User: The target is bacteriocin-protection protein, from bacteria.

Target sequence: MSDTPQTTTPAPGSAPSAAASSPALPGGVVHELPADLAASLLADPPTAQLWRGLTPLGRNEFVCWVEDAKKPETRARRIRRTGEEMHEGKRRPCCWPGCKHRERTGR

Starting minibinder: QFRYDPNNPEQRRVRREVLREFQREIEREERTGRGRGRARRQFRSFVRIFPPEGDPEMRRFARRYLRQ

In silico complex, binder last:
């Protein structure tokens, strides 16, 4: 059983969103963590902690789900739902068929 | 997180820091033509999560770049 603890410190990237006093939040395998989702997670420390506990693949699925939204209202709702679903124990978005950009990203 | 609390200093700090990043990213997309509106799309959703209540700079920036 090998979990890859890639969630180690280094979180480079152009400017980590709003993690001025906290460690940066990790993104997915293919999808970089978008600034609006990052802001929502960081604004609630217990939710940020759950996000850090996801696998890279699970985080990628949530990011992909959020990014798939066309309207800003839907996107904001999915961002809110990301936090809610993690608090409900989910490790991936519920009832979503998966990332369309999954070119073998979740090896 | 259902409701942004403008009296929560941590939430205000997160909003301010992220707004500054959006300003940089959107202006970079305007200058280079790259990004295909990605930063604007994220900013539209960000404004719905963190409304620009009491922030004239954010309102001015949103008016310039969202044109809604």

Reply: The structures and binding effects discussed here are all computed predictions, not measurements.

User: The binder's Ile49, in its second helix, rests against target Ala76 and Ile79. What does Ile49Met do?

Reply: Predicted affinity falls, and the mutant has no reliable docking position. Flexible methionine may fill this nonpolar spot less snugly than branched isoleucine. The starting design remains the baseline.

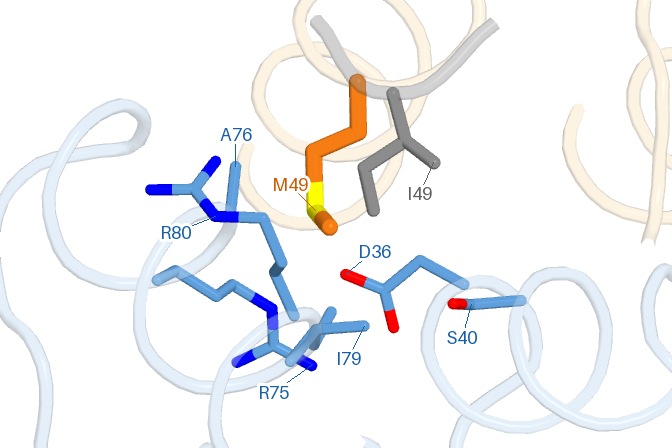
Ile49Met laid onto the earlier pose near target Ala76 and Ile79, with the old side chain gray, the new one orange and target residues blue. In every panel, a dashed line is a polar contact in that particular model; the text follows the consensus of the predictions, so the two can differ.

User: Binder Phe50, in the loop after that helix, covers target Ala39, Ser40 and Ala43. How about Phe50Glu?

Reply: The predicted effect is negative, and the binder's placement becomes uncertain. These small residues offer no positive charge to pair with glutamate, so they probably suit the ring better.

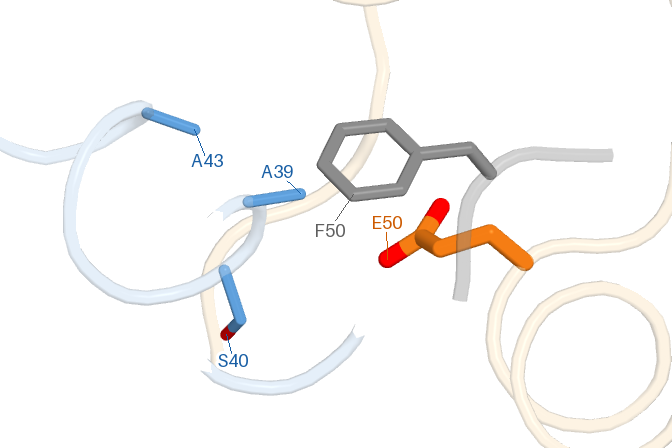
Phe50Glu overlaid on the earlier pose beside target Ala39, Ser40 and Ala43.

User: And Glu25Leu+Arg48Ile? Binder Glu25 has no stable contact, while Arg48 lies against target Pro72, Glu73 and Ala76 and forms a salt bridge with Glu73.

Reply: This mutant is predicted to bind much more tightly and becomes the baseline. Ile48 keeps the packing without the salt bridge, and Leu25 makes no lasting contact. The binder's Gln1 and Phe2 gain backbone hydrogen bonds to target Glu84 and Arg80, respectively. Isoleucine may suit the proline and alanine surface, but neither substitution can be credited separately.

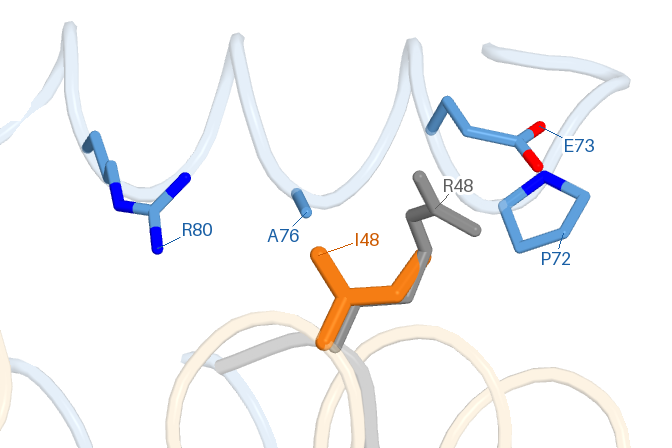
Arg48Ile with target Pro72, Glu73, Ala76 and Arg80.

User: What if Phe50Thr replaces the ring over target Ala39, Ser40 and Ala43?

Reply: Predicted affinity falls sharply. Thr50 finds no steady partner, the binder shifts, and the new backbone bonds disappear. Threonine is probably too short to cover the patch.

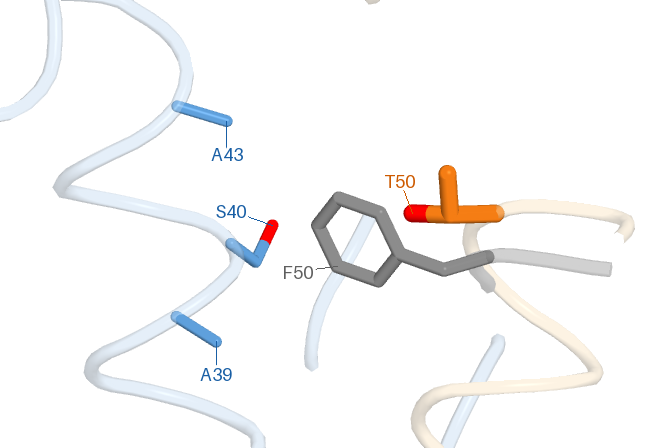
Phe50Thr beside target Ala39, Ser40 and Ala43.

User: How does Ile49His fare, where isoleucine meets target Ala76 and Ile79?

Reply: It is far inferior by the score, with no dependable binding arrangement. A flat, polar ring seems a poor match for these aliphatic side chains.

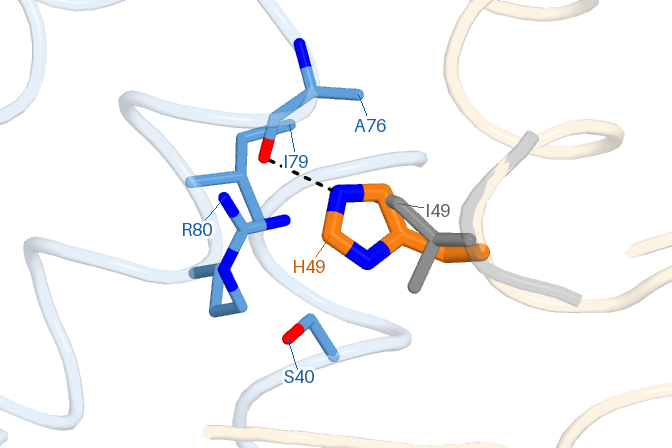
Ile49His near target Ala76, Ile79 and Arg80.

User: What about Phe50Arg, at the contact with target Ala39, Ser40 and Ala43?

Reply: The predicted effect is strongly negative. Arg50 only grazes target Ala43, and the backbone bonds from binder Gln1 and Phe2 are lost. A long, charged chain apparently cannot replace the ring's broad nonpolar face.

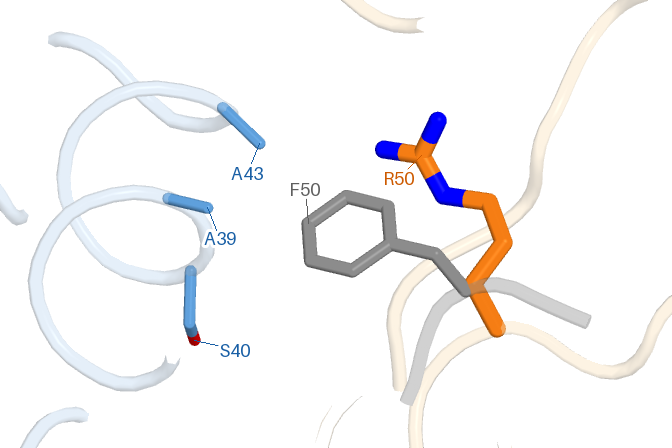
Phe50Arg with target Ala39, Ser40 and Ala43.

User: Binder Glu21, in the first helix, makes no consistent contact. What happens with Glu21Tyr?

Reply: Predicted affinity rises, and this becomes the baseline. Tyr21 settles against target Pro16 and Ala35. Binder Ser45 gains a hydrogen bond to target Arg75, and Phe46 takes over from Phe22 against target Asp36. An uncharged side chain plausibly suits this nonpolar spot better than glutamate.

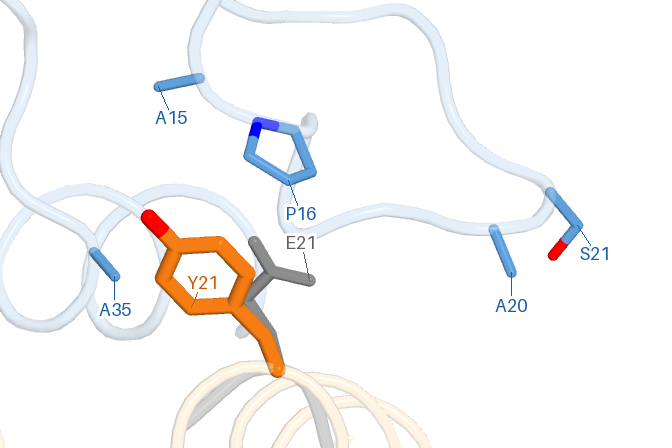
Glu21Tyr among target Ala15, Pro16, Ser21 and Ala35.

User: Binder Gln42 touches target Pro34 and Asp36 and hydrogen-bonds to the Ala35 backbone, while Phe50 covers target Ala39, Ser40 and Ala43. What does Gln42Pro+Phe50Pro do?

Reply: The mutant is predicted to bind far more weakly and cannot be placed with confidence. Proline may bend the second helix and cannot donate glutamine's hydrogen bond. The ring at 50 is gone too, so either substitution could be responsible.

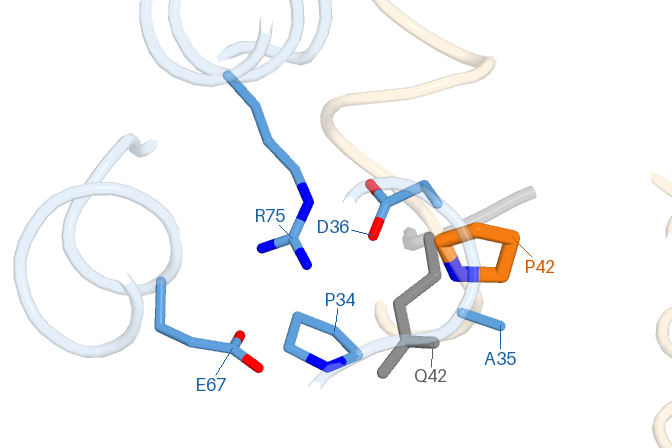
Gln42Pro laid onto the earlier pose near target Pro34, Ala35 and Asp36.

User: Binder Glu17 just brushes target Ala19 and Ala20. And Glu17Phe?

Reply: Predicted affinity is essentially unchanged, so the baseline stays. The binder shifts, and Phe17 meets target Ala15 and Pro16 while Tyr21 loses Pro16. The rings may simply trade one contact for another.

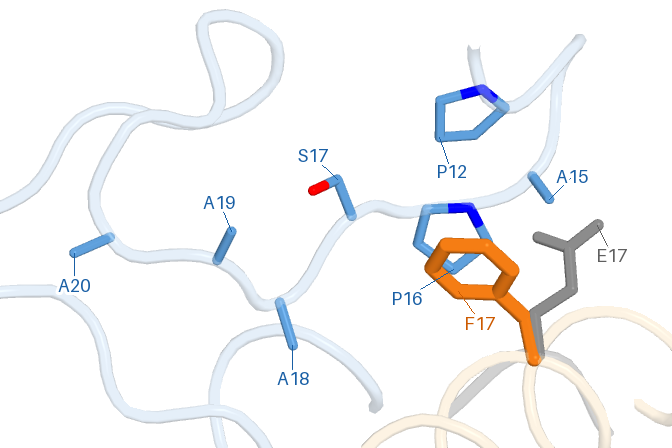
Glu17Phe alongside target Ala15, Pro16, Ala19 and Ala20.

User: Binder Arg13, in the first helix, hydrogen-bonds to target Ser21. What follows from Arg13Ile?

Reply: There is a large fall in predicted affinity. Ile13 has no persistent contact, while binder Tyr21 leaves target Pro16 and Phe46 leaves target Asp36. Arginine's long reach and hydrogen bond may help hold the target's loop against the binder.

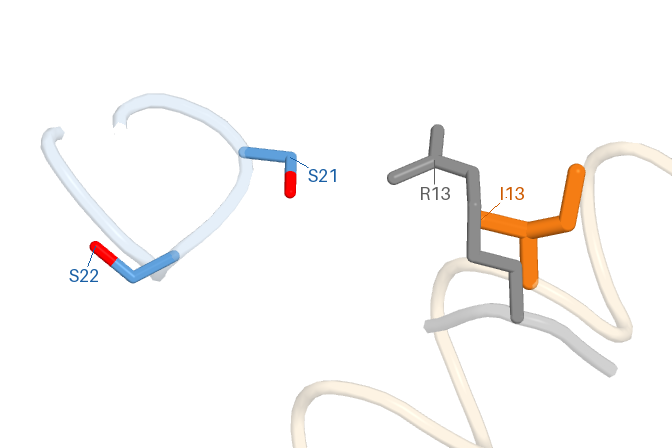
Arg13Ile near target Ser21 and Ser22.

User: How about Arg13Tyr+Val18Leu? Binder Arg13 bonds to target Ser21, and Val18 sits against target Ala39.

Reply: The pair is inferior by the score. Tyr13 makes no stable contact, and binder Phe46 loses target Asp36, although Leu18 reaches target Ala35 as well as Ala39 and the Ile48 backbone bonds to target Arg80. Losing the Ser21 bond may again be costly, but leucine's own effect is unresolved.

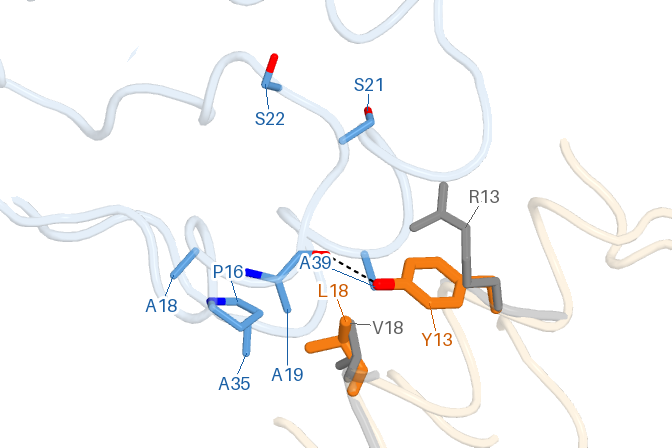
Arg13Tyr+Val18Leu with target Ser21, Ala35 and Ala39.

User: Binder Tyr21 contacts target Pro16 and Ala35. Ser45, in the second helix, hydrogen-bonds to target Asp36 and Arg75 and nestles against Arg75 and Ala76. What does Tyr21Phe+Ser45Asp give?

Reply: The predicted effect is strongly negative, with no trustworthy pose. Asp45 could crowd the site and repel target Asp36, though the paired substitutions leave the cause unsettled.

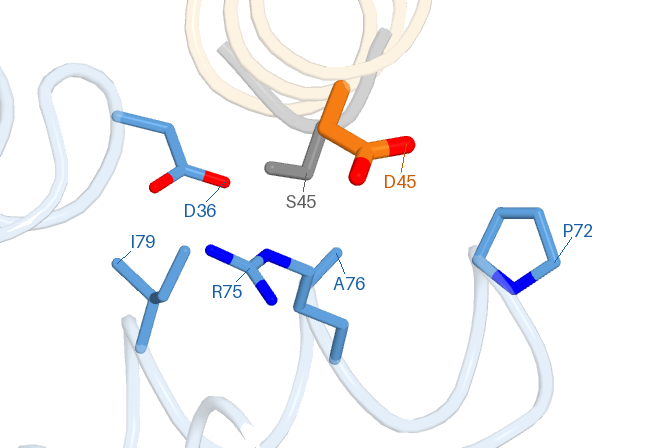
Ser45Asp among target Asp36, Arg75, Ala76 and Ile79.

User: What does Ile49Trp do at the contact with target Ala76 and Ile79?

Reply: Predicted affinity falls steeply. Trp49 keeps both partners and adds target Ser40 and Arg80, but binder Phe2 loses its bond to Arg80, and Ser45 loses its Arg75 bond and Ala76 contact. The bulky ring probably disturbs the fit around it.

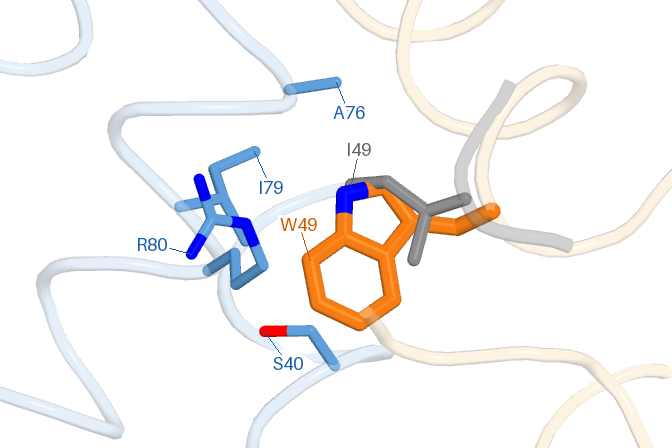
Ile49Trp with target Ser40, Ala76, Ile79 and Arg80.

User: And Ser45Asn, where the binder's serine links target Asp36 and Arg75 and touches Ala76?

Reply: It is predicted to bind much more weakly. Asn45 still bonds to target Asp36 but loses Arg75 and Ala76. The binder shifts, and its Val14 and Tyr21 come away from target Ala39 and Pro16. The space seems sized for serine, which would also fit the aspartate result.

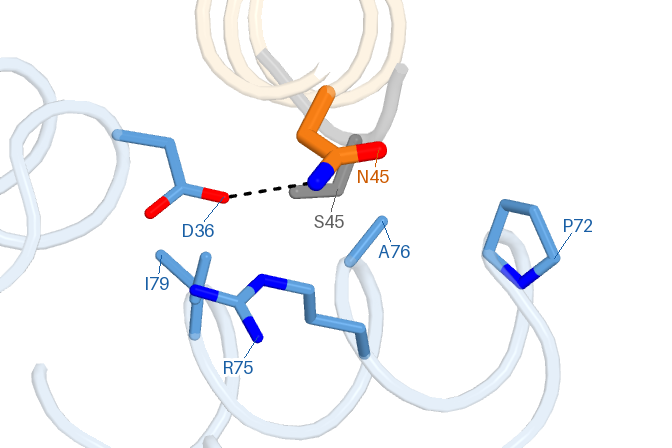
Ser45Asn beside target Asp36, Arg75 and Ala76.

User: What about Tyr21Val, replacing the ring against target Pro16 and Ala35?

Reply: The two are about level by the score, and the baseline keeps tyrosine. Val21 only skims target Ala35, while binder Phe22 regains target Asp36. The earlier gain may therefore owe more to removing glutamate than to adding a ring.

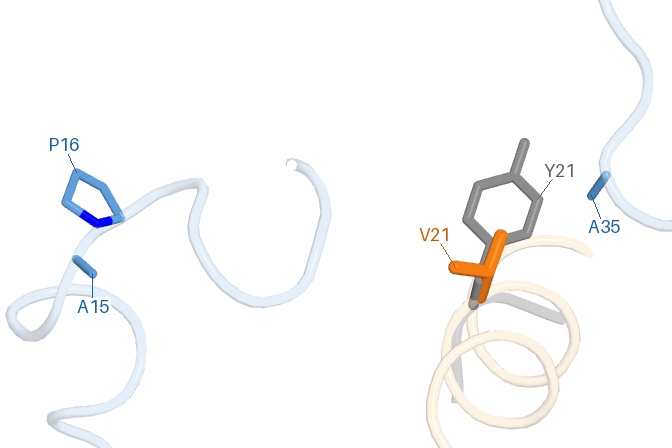
Tyr21Val near target Ala15, Pro16 and Ala35.

User: How does Phe50Leu fare over target Ala39, Ser40 and Ala43?

Reply: It is far inferior by the score. Leu50 makes only glancing contact with target Ala39. Binder Phe2 picks up target Ser40 and Asp44 but loses its Arg80 bond, and Ser45 loses its bond to target Arg75. Being nonpolar is apparently not enough here without the ring's size and flatness.

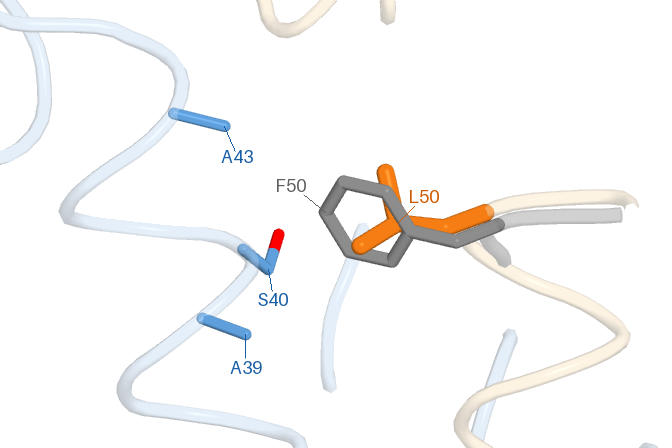
Phe50Leu beside target Ala39, Ser40 and Ala43.

User: Binder Ile48 lies on target Pro72, Glu73 and Ala76, and Ile49 on target Ala76 and Ile79. What does Ile48Gln+Ile49Gln do?

Reply: Predicted affinity falls a long way, and no clear pose emerges. Polar amides probably suit this largely nonpolar surface poorly, although their separate effects are unknown.

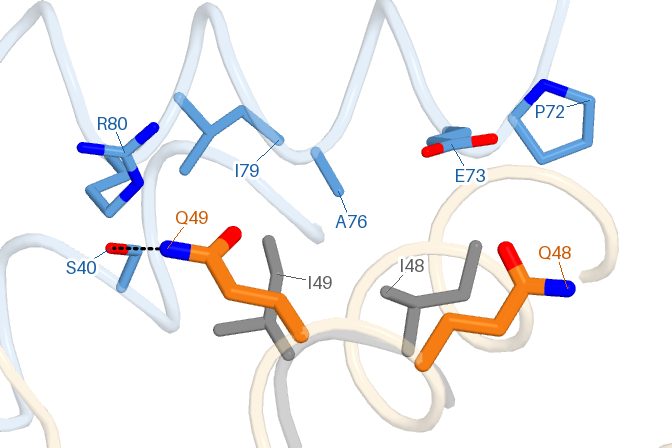
Ile48Gln+Ile49Gln with target Pro72, Glu73, Ala76 and Ile79.

User: Which design comes out best overall?

Reply: It is the baseline carrying Glu21Tyr+Glu25Leu+Arg48Ile, which has a confidently modelled interface and is predicted to bind far more tightly than the start.

Final sequence: QFRYDPNNPEQRRVRREVLRYFQRLIEREERTGRGRGRARRQFRSFVIIFPPEGDPEMRRFARRYLRQ

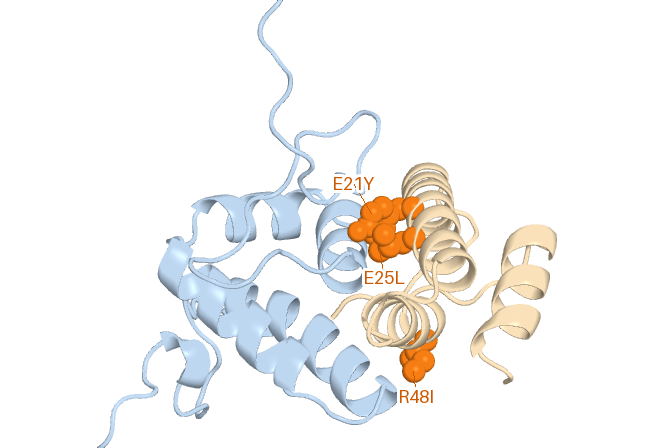
The whole final complex, with the target pale blue, the binder pale orange and side chains that differ from the start as orange spheres.

User: What does this target want from a binder?

Reply: The predictions favor closely fitted side chains along the binder's second helix and the loop after it: small, hydrogen-bonding Ser45 between target Asp36 and Arg75, branched Ile49 on target Ala76 and Ile79, and aromatic Phe50 over target Ala39, Ser40 and Ala43. Ile48 on target Pro72 and Ala76 is also favored, though its gain came together with Leu25.

In the binder's first helix, they favor Arg13 reaching target Ser21 and an uncharged residue at 21, where tyrosine and valine do about equally well. Position 17 tolerates glutamate or phenylalanine. Binder Val14, Val18, Gln42 and Phe46 also line the modelled interface, but none was changed alone.

The predictions argue against enlarging Ser45, putting flexible, polar or bulky residues at 49, removing the ring at 50, or giving up Arg13's hydrogen bond. Extra contacts from a larger side chain appear to be a poor trade when they cost neighboring hydrogen bonds.